# Single substitutions in a nanobody against a PemK/MazF family toxin

The target is a bacterial type II toxin-antitoxin system PemK/MazF family toxin.

Target sequence: MLYRRGDVVLALFPNADLRTAKRRPVLIVQADNLGTGLGQTITAMITSNLARAGHPSRVFVSLATPEGQQTRLLADSVIMTDNLVTLLEVEIDRKIGTWSNMARVDAAIKYTLAIPSTGRTAKYQKKF

Starting nanobody, numbered sequentially: EVQLVESGGGLVQPGGSLTLSCAASGFTVSDRGMAWYRQAPGKKRELVAGIIDDGSTSYMDSVKGRFTISRDNAKNSVYLQMNSLRAEDTAVYYCAAAGADNPLVADYWGQGTLVTVSS

Here is the predicted structure of the unmutated complex.
Amino acid sequence: MLYRRGDVVLALFPNADLRTAKRRPVLIVQADNLGTGLGQTITAMITSNLARAGHPSRVFVSLATPEGQQTRLLADSVIMTDNLVTLLEVEIDRKIGTWSNMARVDAAIKYTLAIPSTGRTAKYQKKF
Amino acid sequence: EVQLVESGGGLVQPGGSLTLSCAASGFTVSDRGMAWYRQAPGKKRELVAGIIDDGSTSYMDSVKGRFTISRDNAKNSVYLQMNSLRAEDTAVYYCAAAGADNPLVADYWGQGTLVTVSS
Repeated sequence: MLYRRGDVVLALFPNADLRTAKRRPVLIVQADNLGTGLGQTITAMITSNLARAGHPSRVFVSLATPEGQQTRLLADSVIMTDNLVTLLEVEIDRKIGTWSNMARVDAAIKYTLAIPSTGRTAKYQKKF
Repeated sequence: EVQLVESGGGLVQPGGSLTLSCAASGFTVSDRGMAWYRQAPGKKRELVAGIIDDGSTSYMDSVKGRFTISRDNAKNSVYLQMNSLRAEDTAVYYCAAAGADNPLVADYWGQGTLVTVSS
């Protein structure tokens, strides 16, 4: 209830040294009202490293667009659906913005998790 | 203590140019994400341009090719060069900085400098 799918939030992440942490923007990708009774949510990491922005697992966030402006990120960024993390709600500092084009995120998640497109099912392959 | 002080605002004719400056203290500008925001009367504050620690820059669409964000590490300052100014560029311009632990979200703000583009 505190956060909704498509929220861009700032969360604590351990650094590689395991002694310090940084706050990082992440996108909430868990379904609203999943109903597990757990104080956690599934997120996709956001990075300013644009090297793989064109990969099908990635979604480019451009500050030139209205949807990019709504994220409140201060640089062009990438939503990484190949870097999904479940966070405790107590590890989330605050909501900073939103990403409205969740259809692109859905497509990237399906690619990353090898979830088939509608209409291309095992039925077509089961002829044999 | 982190402080950001903007200067360089003023009145300019359409098609003119102006350079905004942001003097930073309490941190090194090359270590942080830095940005310029603006707010016109009756409008929400919007991101104009950003620069991150590796020097990469990003711009809102309406200012691309006209505005340039840059930094001078020796002066610990960030600049916004504004060329080909239009009436819709009239706003209060704010310098912003990310926190030490966060590269992408503005945590600190200056008081703003007014830019008026008018005949």

All structures and binding outcomes described here are computed predictions, not measurements.

## 1. S58→V

The first substitution is S58→V in CDR2, where the binder's serine lies against target L63, A75 and D76 and hydrogen-bonds to the D76 backbone. With S58→V, predicted affinity falls sharply. No reliable binding pose emerges, perhaps because valine lacks the hydroxyl needed for that bond. The starting design remains the template, the best design so far, on which each variant is built and judged.

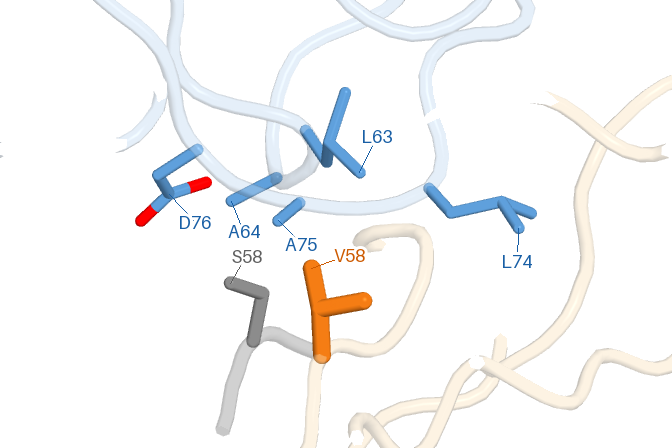
S58→V, with the old side chain in gray, the new one in orange, and target L63, A64, L74, A75 and D76 in blue. Dashes in these pictures mark polar contacts in a single prediction; only those that persist from model to model count as bonds in the text.

## 2. Y59→V

Y59→V replaces a CDR2 tyrosine that only grazes target L63 and A64. The modelled interaction suffers badly, and the variant cannot be placed with confidence. Such light contacts do not explain the loss, although the ring may support the nanobody's own structure.

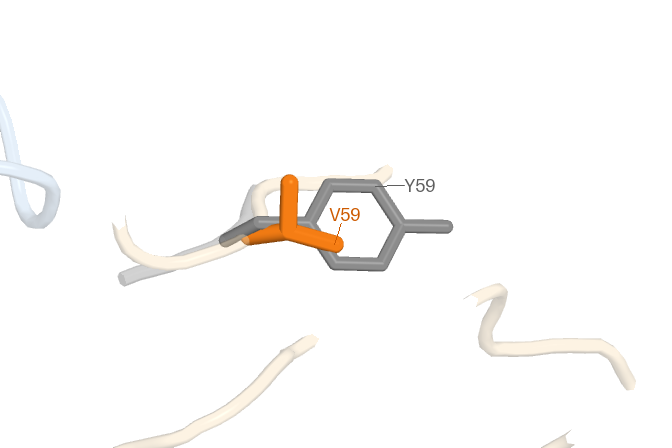
Y59→V, with no target residue near enough to be drawn.

## 3. A106→K

A106→K puts a long, positive side chain in place of a CDR3 alanine that brushes target L74 and R94. It is predicted to be a major setback. Lysine rests against target L74, but the backbone of binder D101 loses its hydrogen bond to target R24, suggesting that the added bulk disturbs the loop.

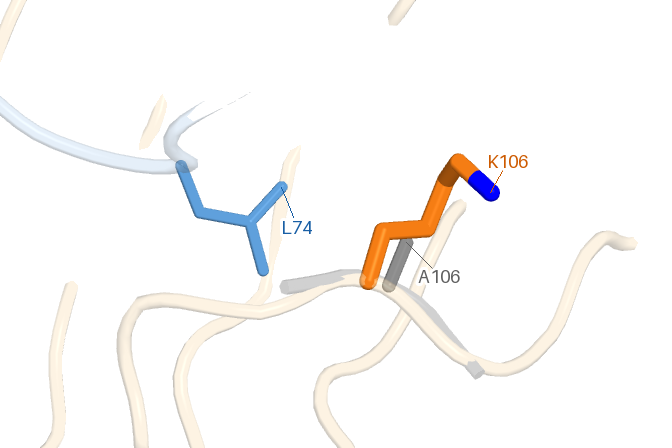
A106→K beside target L74.

## 4. S58→Y

S58→Y places an aromatic ring where the binder's serine meets target L63, A75 and D76. Put simply, this binder is expected to stick less tightly.

The pose shifts, and tyrosine contacts target L63 and Q69, hydrogen-bonding to the backbone of L73 instead of D76. Binder L104 gains contact with target I46, T47 and S77, while binder framework residue L47 loses its packing against target L63 and L74 and its backbone bond to Q69. Together with the valine result, this suggests that position 58 suits a small hydrogen-bonding residue.

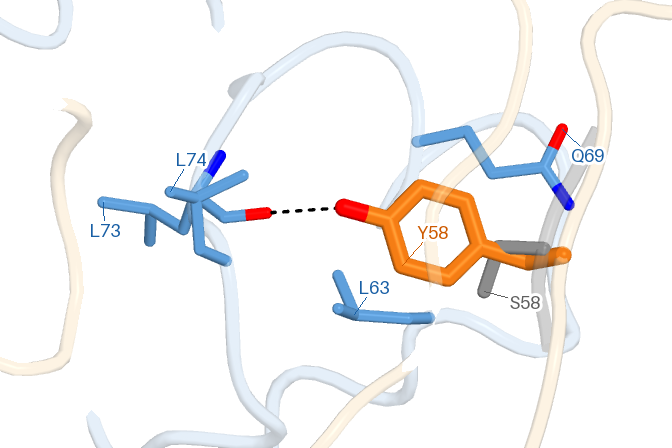
S58→Y, with the old binder overlaid on the new pose, near target L63, Q69, L73 and L74.

## 5. D107→E

D107→E lengthens a CDR3 acid that forms salt bridges with target R23 and R94. Introduced into the template, it produces a predicted gain in binding. Glutamate pairs with the same arginines, so the contacts alone do not explain the gain; its extra methylene may allow a more relaxed geometry. The substitution is carried forward.

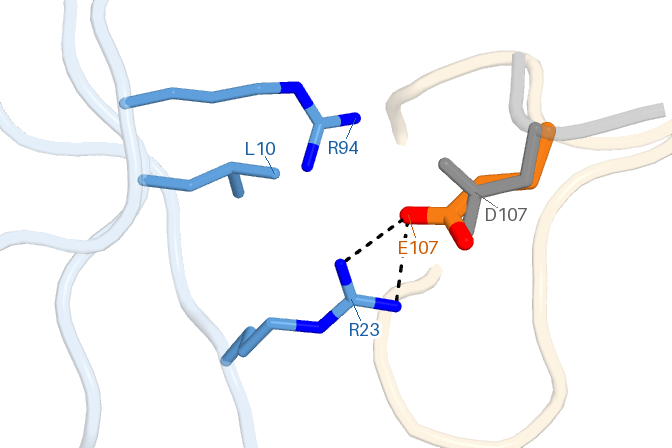
D107→E with target L10, R23 and R94.

## 6. L104→V

L104→V shortens a CDR3 leucine that nestles among target P25, S48, L73 and A75 and shares a backbone hydrogen bond with L74. With this substitution, computed affinity falls steeply. Valine keeps the bond and the contacts with P25 and L73 but loses S48 and A75, while binder Y37 gains contact with target L74. The smaller side chain probably underfills the site.

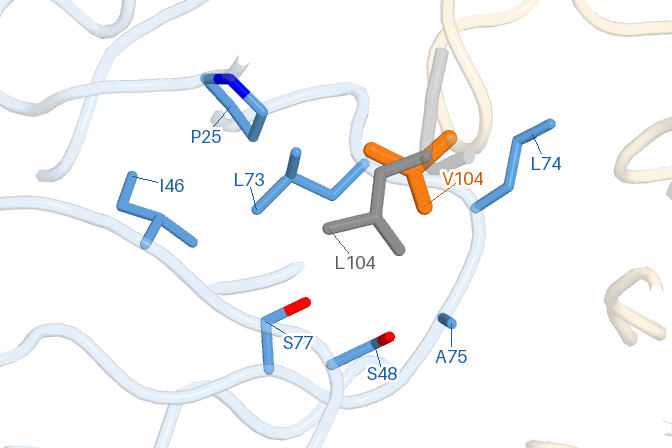
L104→V among target P25, S48, L73, L74 and A75.

## 7. A106→V

A106→V adds a branched hydrophobic group where the binder's alanine skims target L74. It is likely a large setback for binding. Both the valine and binder Y37 now lean on L74, so added contact is no guarantee of improvement. Since lysine also fares poorly here, size is a more plausible cause than charge.

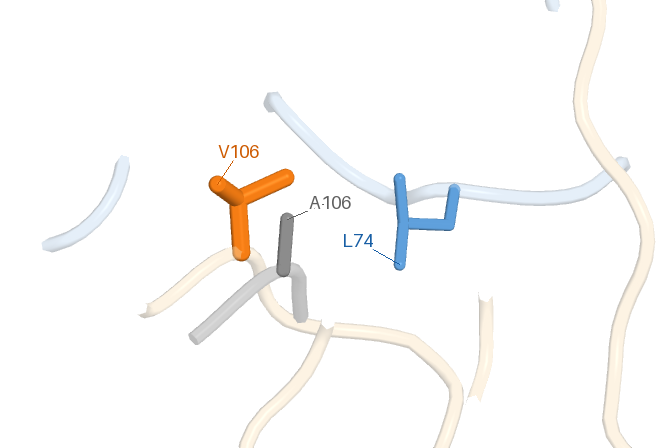
A106→V beside target L74.

## 8. V105→M

V105→M exchanges a CDR3 valine lying against target L10 and I96 for a longer, unbranched residue. The binder is predicted to hold the target far less tightly, and no dependable pose is found. Methionine is also hydrophobic, but its flexibility may give the loop less support.

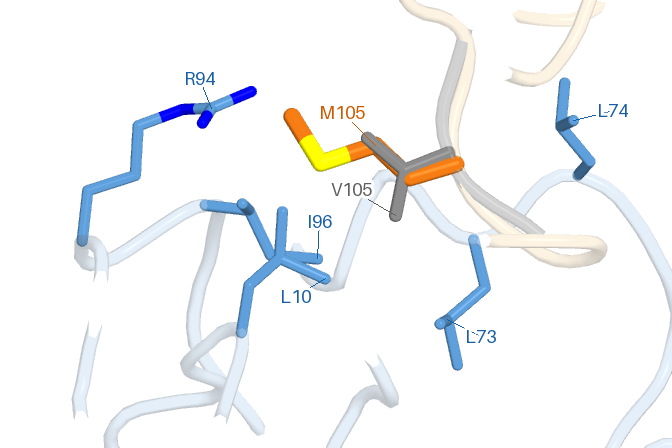
V105→M with target L10, L73, L74, R94 and I96.

## 9. N102→Q

N102→Q extends a CDR3 amide that contacts target R23. Placed in the template, it yields a gain in modelled binding. Glutamine retains R23 and also reaches target L10, so the extra length probably adds useful packing without altering charge. The template now carries Q102 and E107.

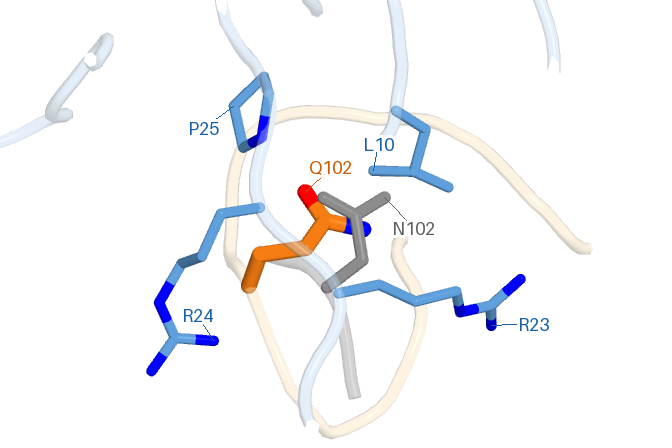
N102→Q with target L10, R23, R24 and P25.

## 10. D101→Q

D101→Q neutralizes and lengthens a CDR3 aspartate. That residue touches target K22, hydrogen-bonds to the R23 backbone, and bonds to R24 through its own backbone. With D101→Q, predicted affinity falls. Only the bond to R24 survives, which suggests that this basic stretch of the target prefers an acidic partner.

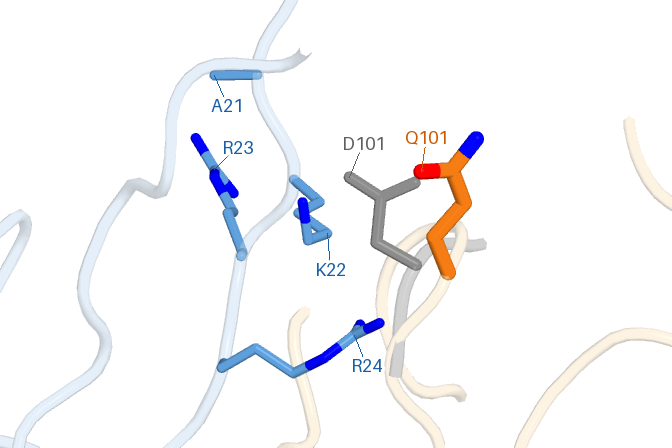
D101→Q alongside target A21, K22, R23 and R24.

## 11. V105→Y

V105→Y introduces a ring where the template's valine contacts target L10, P25 and I96. The computed interaction is essentially unaffected, and valine stays.

Tyrosine keeps L10 and I96 and trades P25 for target R72, while binder L104 gains target L73. Elsewhere, binder A35 and D101 lose their packing against target L74 and K22, respectively, and binder Y37 loses its bond to the target R72 backbone. These changes may roughly cancel. As tyrosine is tolerated, bulk alone seems not to explain the methionine result.

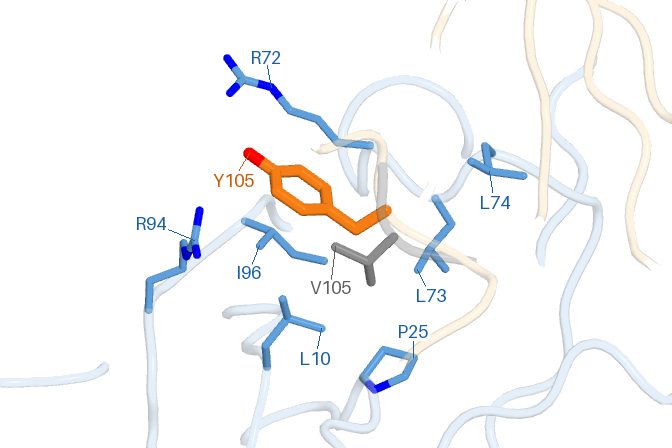
V105→Y among target L10, P25, R72, L73, L74 and I96.

## 12. D101→N

D101→N keeps the size of the binder aspartate that engages target K22, R23 and R24, but removes its charge. The substitution is a predicted setback. Like glutamine, asparagine retains only the backbone bond to R24. The agreement between two amides of different length points to the carboxylate as the important feature.

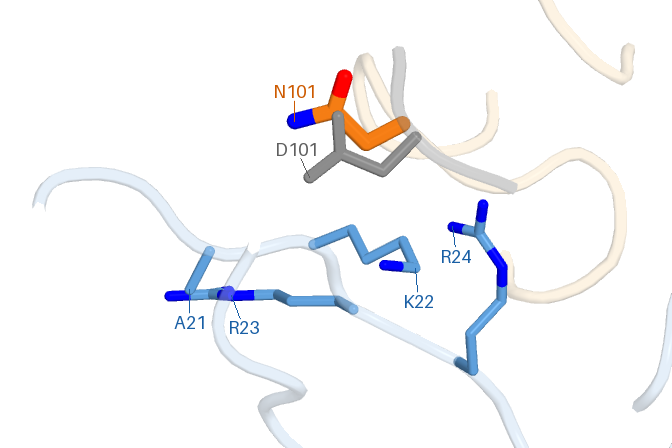
D101→N alongside target A21, K22, R23 and R24.

## 13. Q102→D

Q102→D puts a short acid in place of the binder glutamine that spans target L10 and R23. In short, the variant is expected to stick much less tightly.

Aspartate contacts target R24 and P25 instead, and binder D101 loses its backbone bond to R24. Binder A35 parts from target L74, while binder Y37 exchanges its bond to target R72 for contact with L74. Shorter reach and repulsion from the neighboring D101 may together rearrange the loop, despite the nearby positive charges.

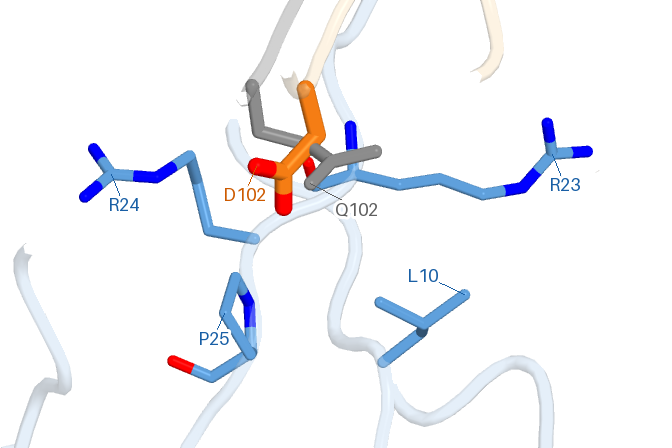
Q102→D with target L10, R23, R24 and P25.

## 14. L104→I

L104→I moves the branch point of a binder leucine that now contacts target P25, T47, S48, A75 and S77 and pairs with the L74 backbone. It produces no appreciable change in predicted binding, and the template keeps leucine.

Isoleucine preserves the backbone bond and sits against target P25, S48 and L73, while binder S58 loses its packing against target D76. Unlike valine, isoleucine matches leucine's volume and still reaches S48, which may be why it is tolerated.

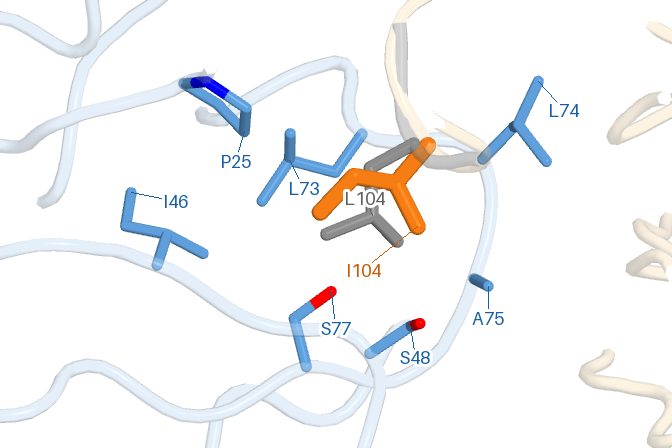
L104→I among target P25, S48, L73, L74, A75 and S77.

## 15. S56→R

S56→R gives a long, positive side chain to a CDR2 position that has no consistent contact with the target. With S56→R, modelled affinity rises.

Arginine hydrogen-bonds to the backbones of target S48 and D76 and lies against L50, although binder S58 loses its packing against D76. The gain probably comes from spanning a gap that serine cannot, bringing the guanidinium donors to backbone carbonyls. R56 joins the template.

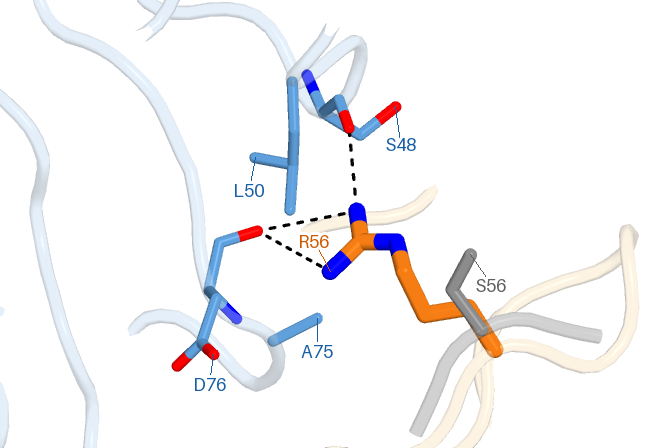
S56→R with target S48, L50, A75 and D76.

## 16. A106→W

A106→W places a bulky indole where the binder's alanine makes only glancing contact with target L74 and R94. The predicted interaction suffers severely, and the variant has no well-defined pose. Charged, branched and aromatic replacements all fare poorly here, which suggests that there is little room beyond a methyl group.

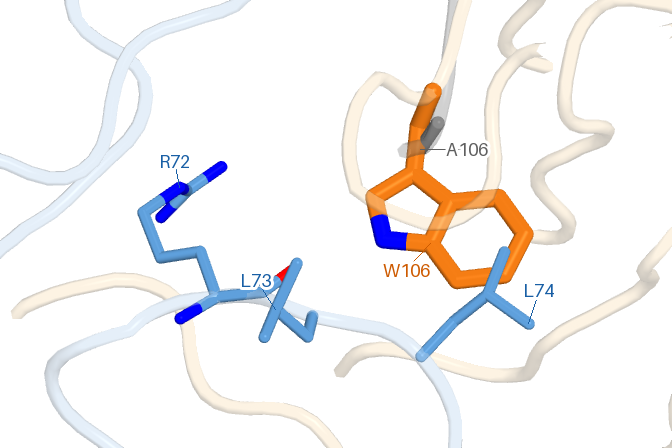
A106→W, with the variant overlaid on the earlier design's pose, near target R72, L73 and L74.

## 17. G33→N

G33→N adds a side chain to a CDR1 glycine that only just reaches target L74. It is likely a substantial setback for binding.

Asparagine makes equally faint contact, but the surrounding interface changes. Binder Y37 and R45 lose their hydrogen bonds with target R72, and binder A35 gives way to Y37 against target L74. Binder D61 gains a backbone bond with target A64, and binder L104 gains contact with target L73. Glycine may permit a close fit or backbone shape that asparagine disrupts.

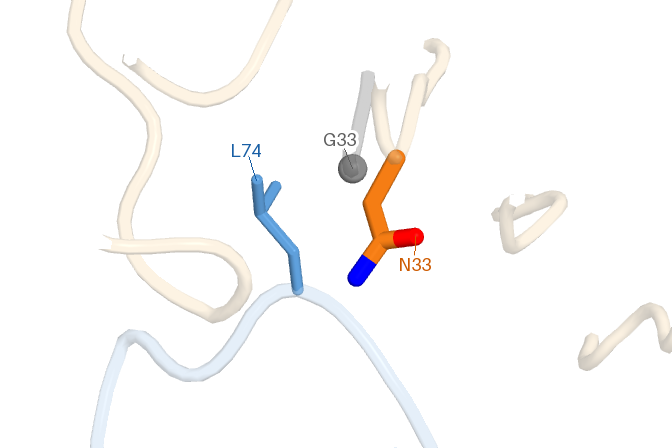
G33→N beside target L74.

## Final design

The best design combines S56→R, N102→Q and D107→E. It is predicted to bind far better than the starting nanobody, and its interface is modelled with confidence.

Final sequence: EVQLVESGGGLVQPGGSLTLSCAASGFTVSDRGMAWYRQAPGKKRELVAGIIDDGRTSYMDSVKGRFTISRDNAKNSVYLQMNSLRAEDTAVYYCAAAGADQPLVAEYWGQGTLVTVSS

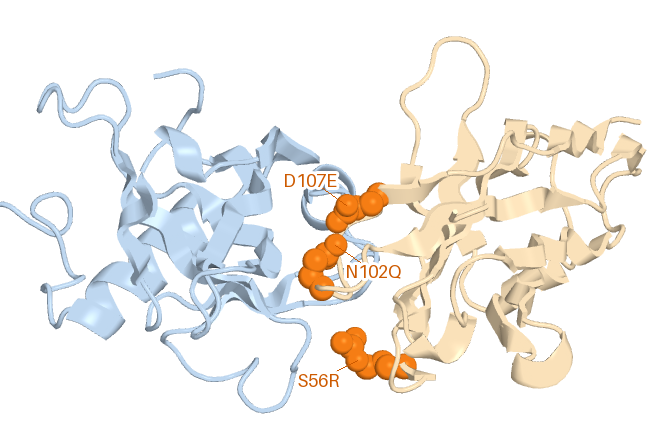
The final complex, with the target in pale blue, the binder in pale orange, and side chains that differ from the start as orange spheres.

## What the target wants from a binder

The predictions favor a CDR3 with a hydrophobic center flanked by acids. Binder position 104 suits leucine or isoleucine against target P25 and S48, with its backbone bonded to L74, and position 105 accepts valine or tyrosine against target L10 and I96. Around target R23, the preferred binder residues are aspartate at 101, glutamine at 102 and glutamate at 107.

In CDR2, the models favor a long hydrogen-bond donor at 56 and a small hydroxyl at 58, both engaging the target backbone. Binder A35 and L47 cover target L74, and framework residues Y37 and R45 hydrogen-bond with target R72.

Each retained substitution lengthens a polar side chain, but light contact does not always mean room for change: enlarging binder G33 or A106, or trimming Y59 to valine, greatly weakens predicted binding. The predictions also disfavor valine or tyrosine at 58, a neutral amide at 101, aspartate at 102, valine at 104 and methionine at 105.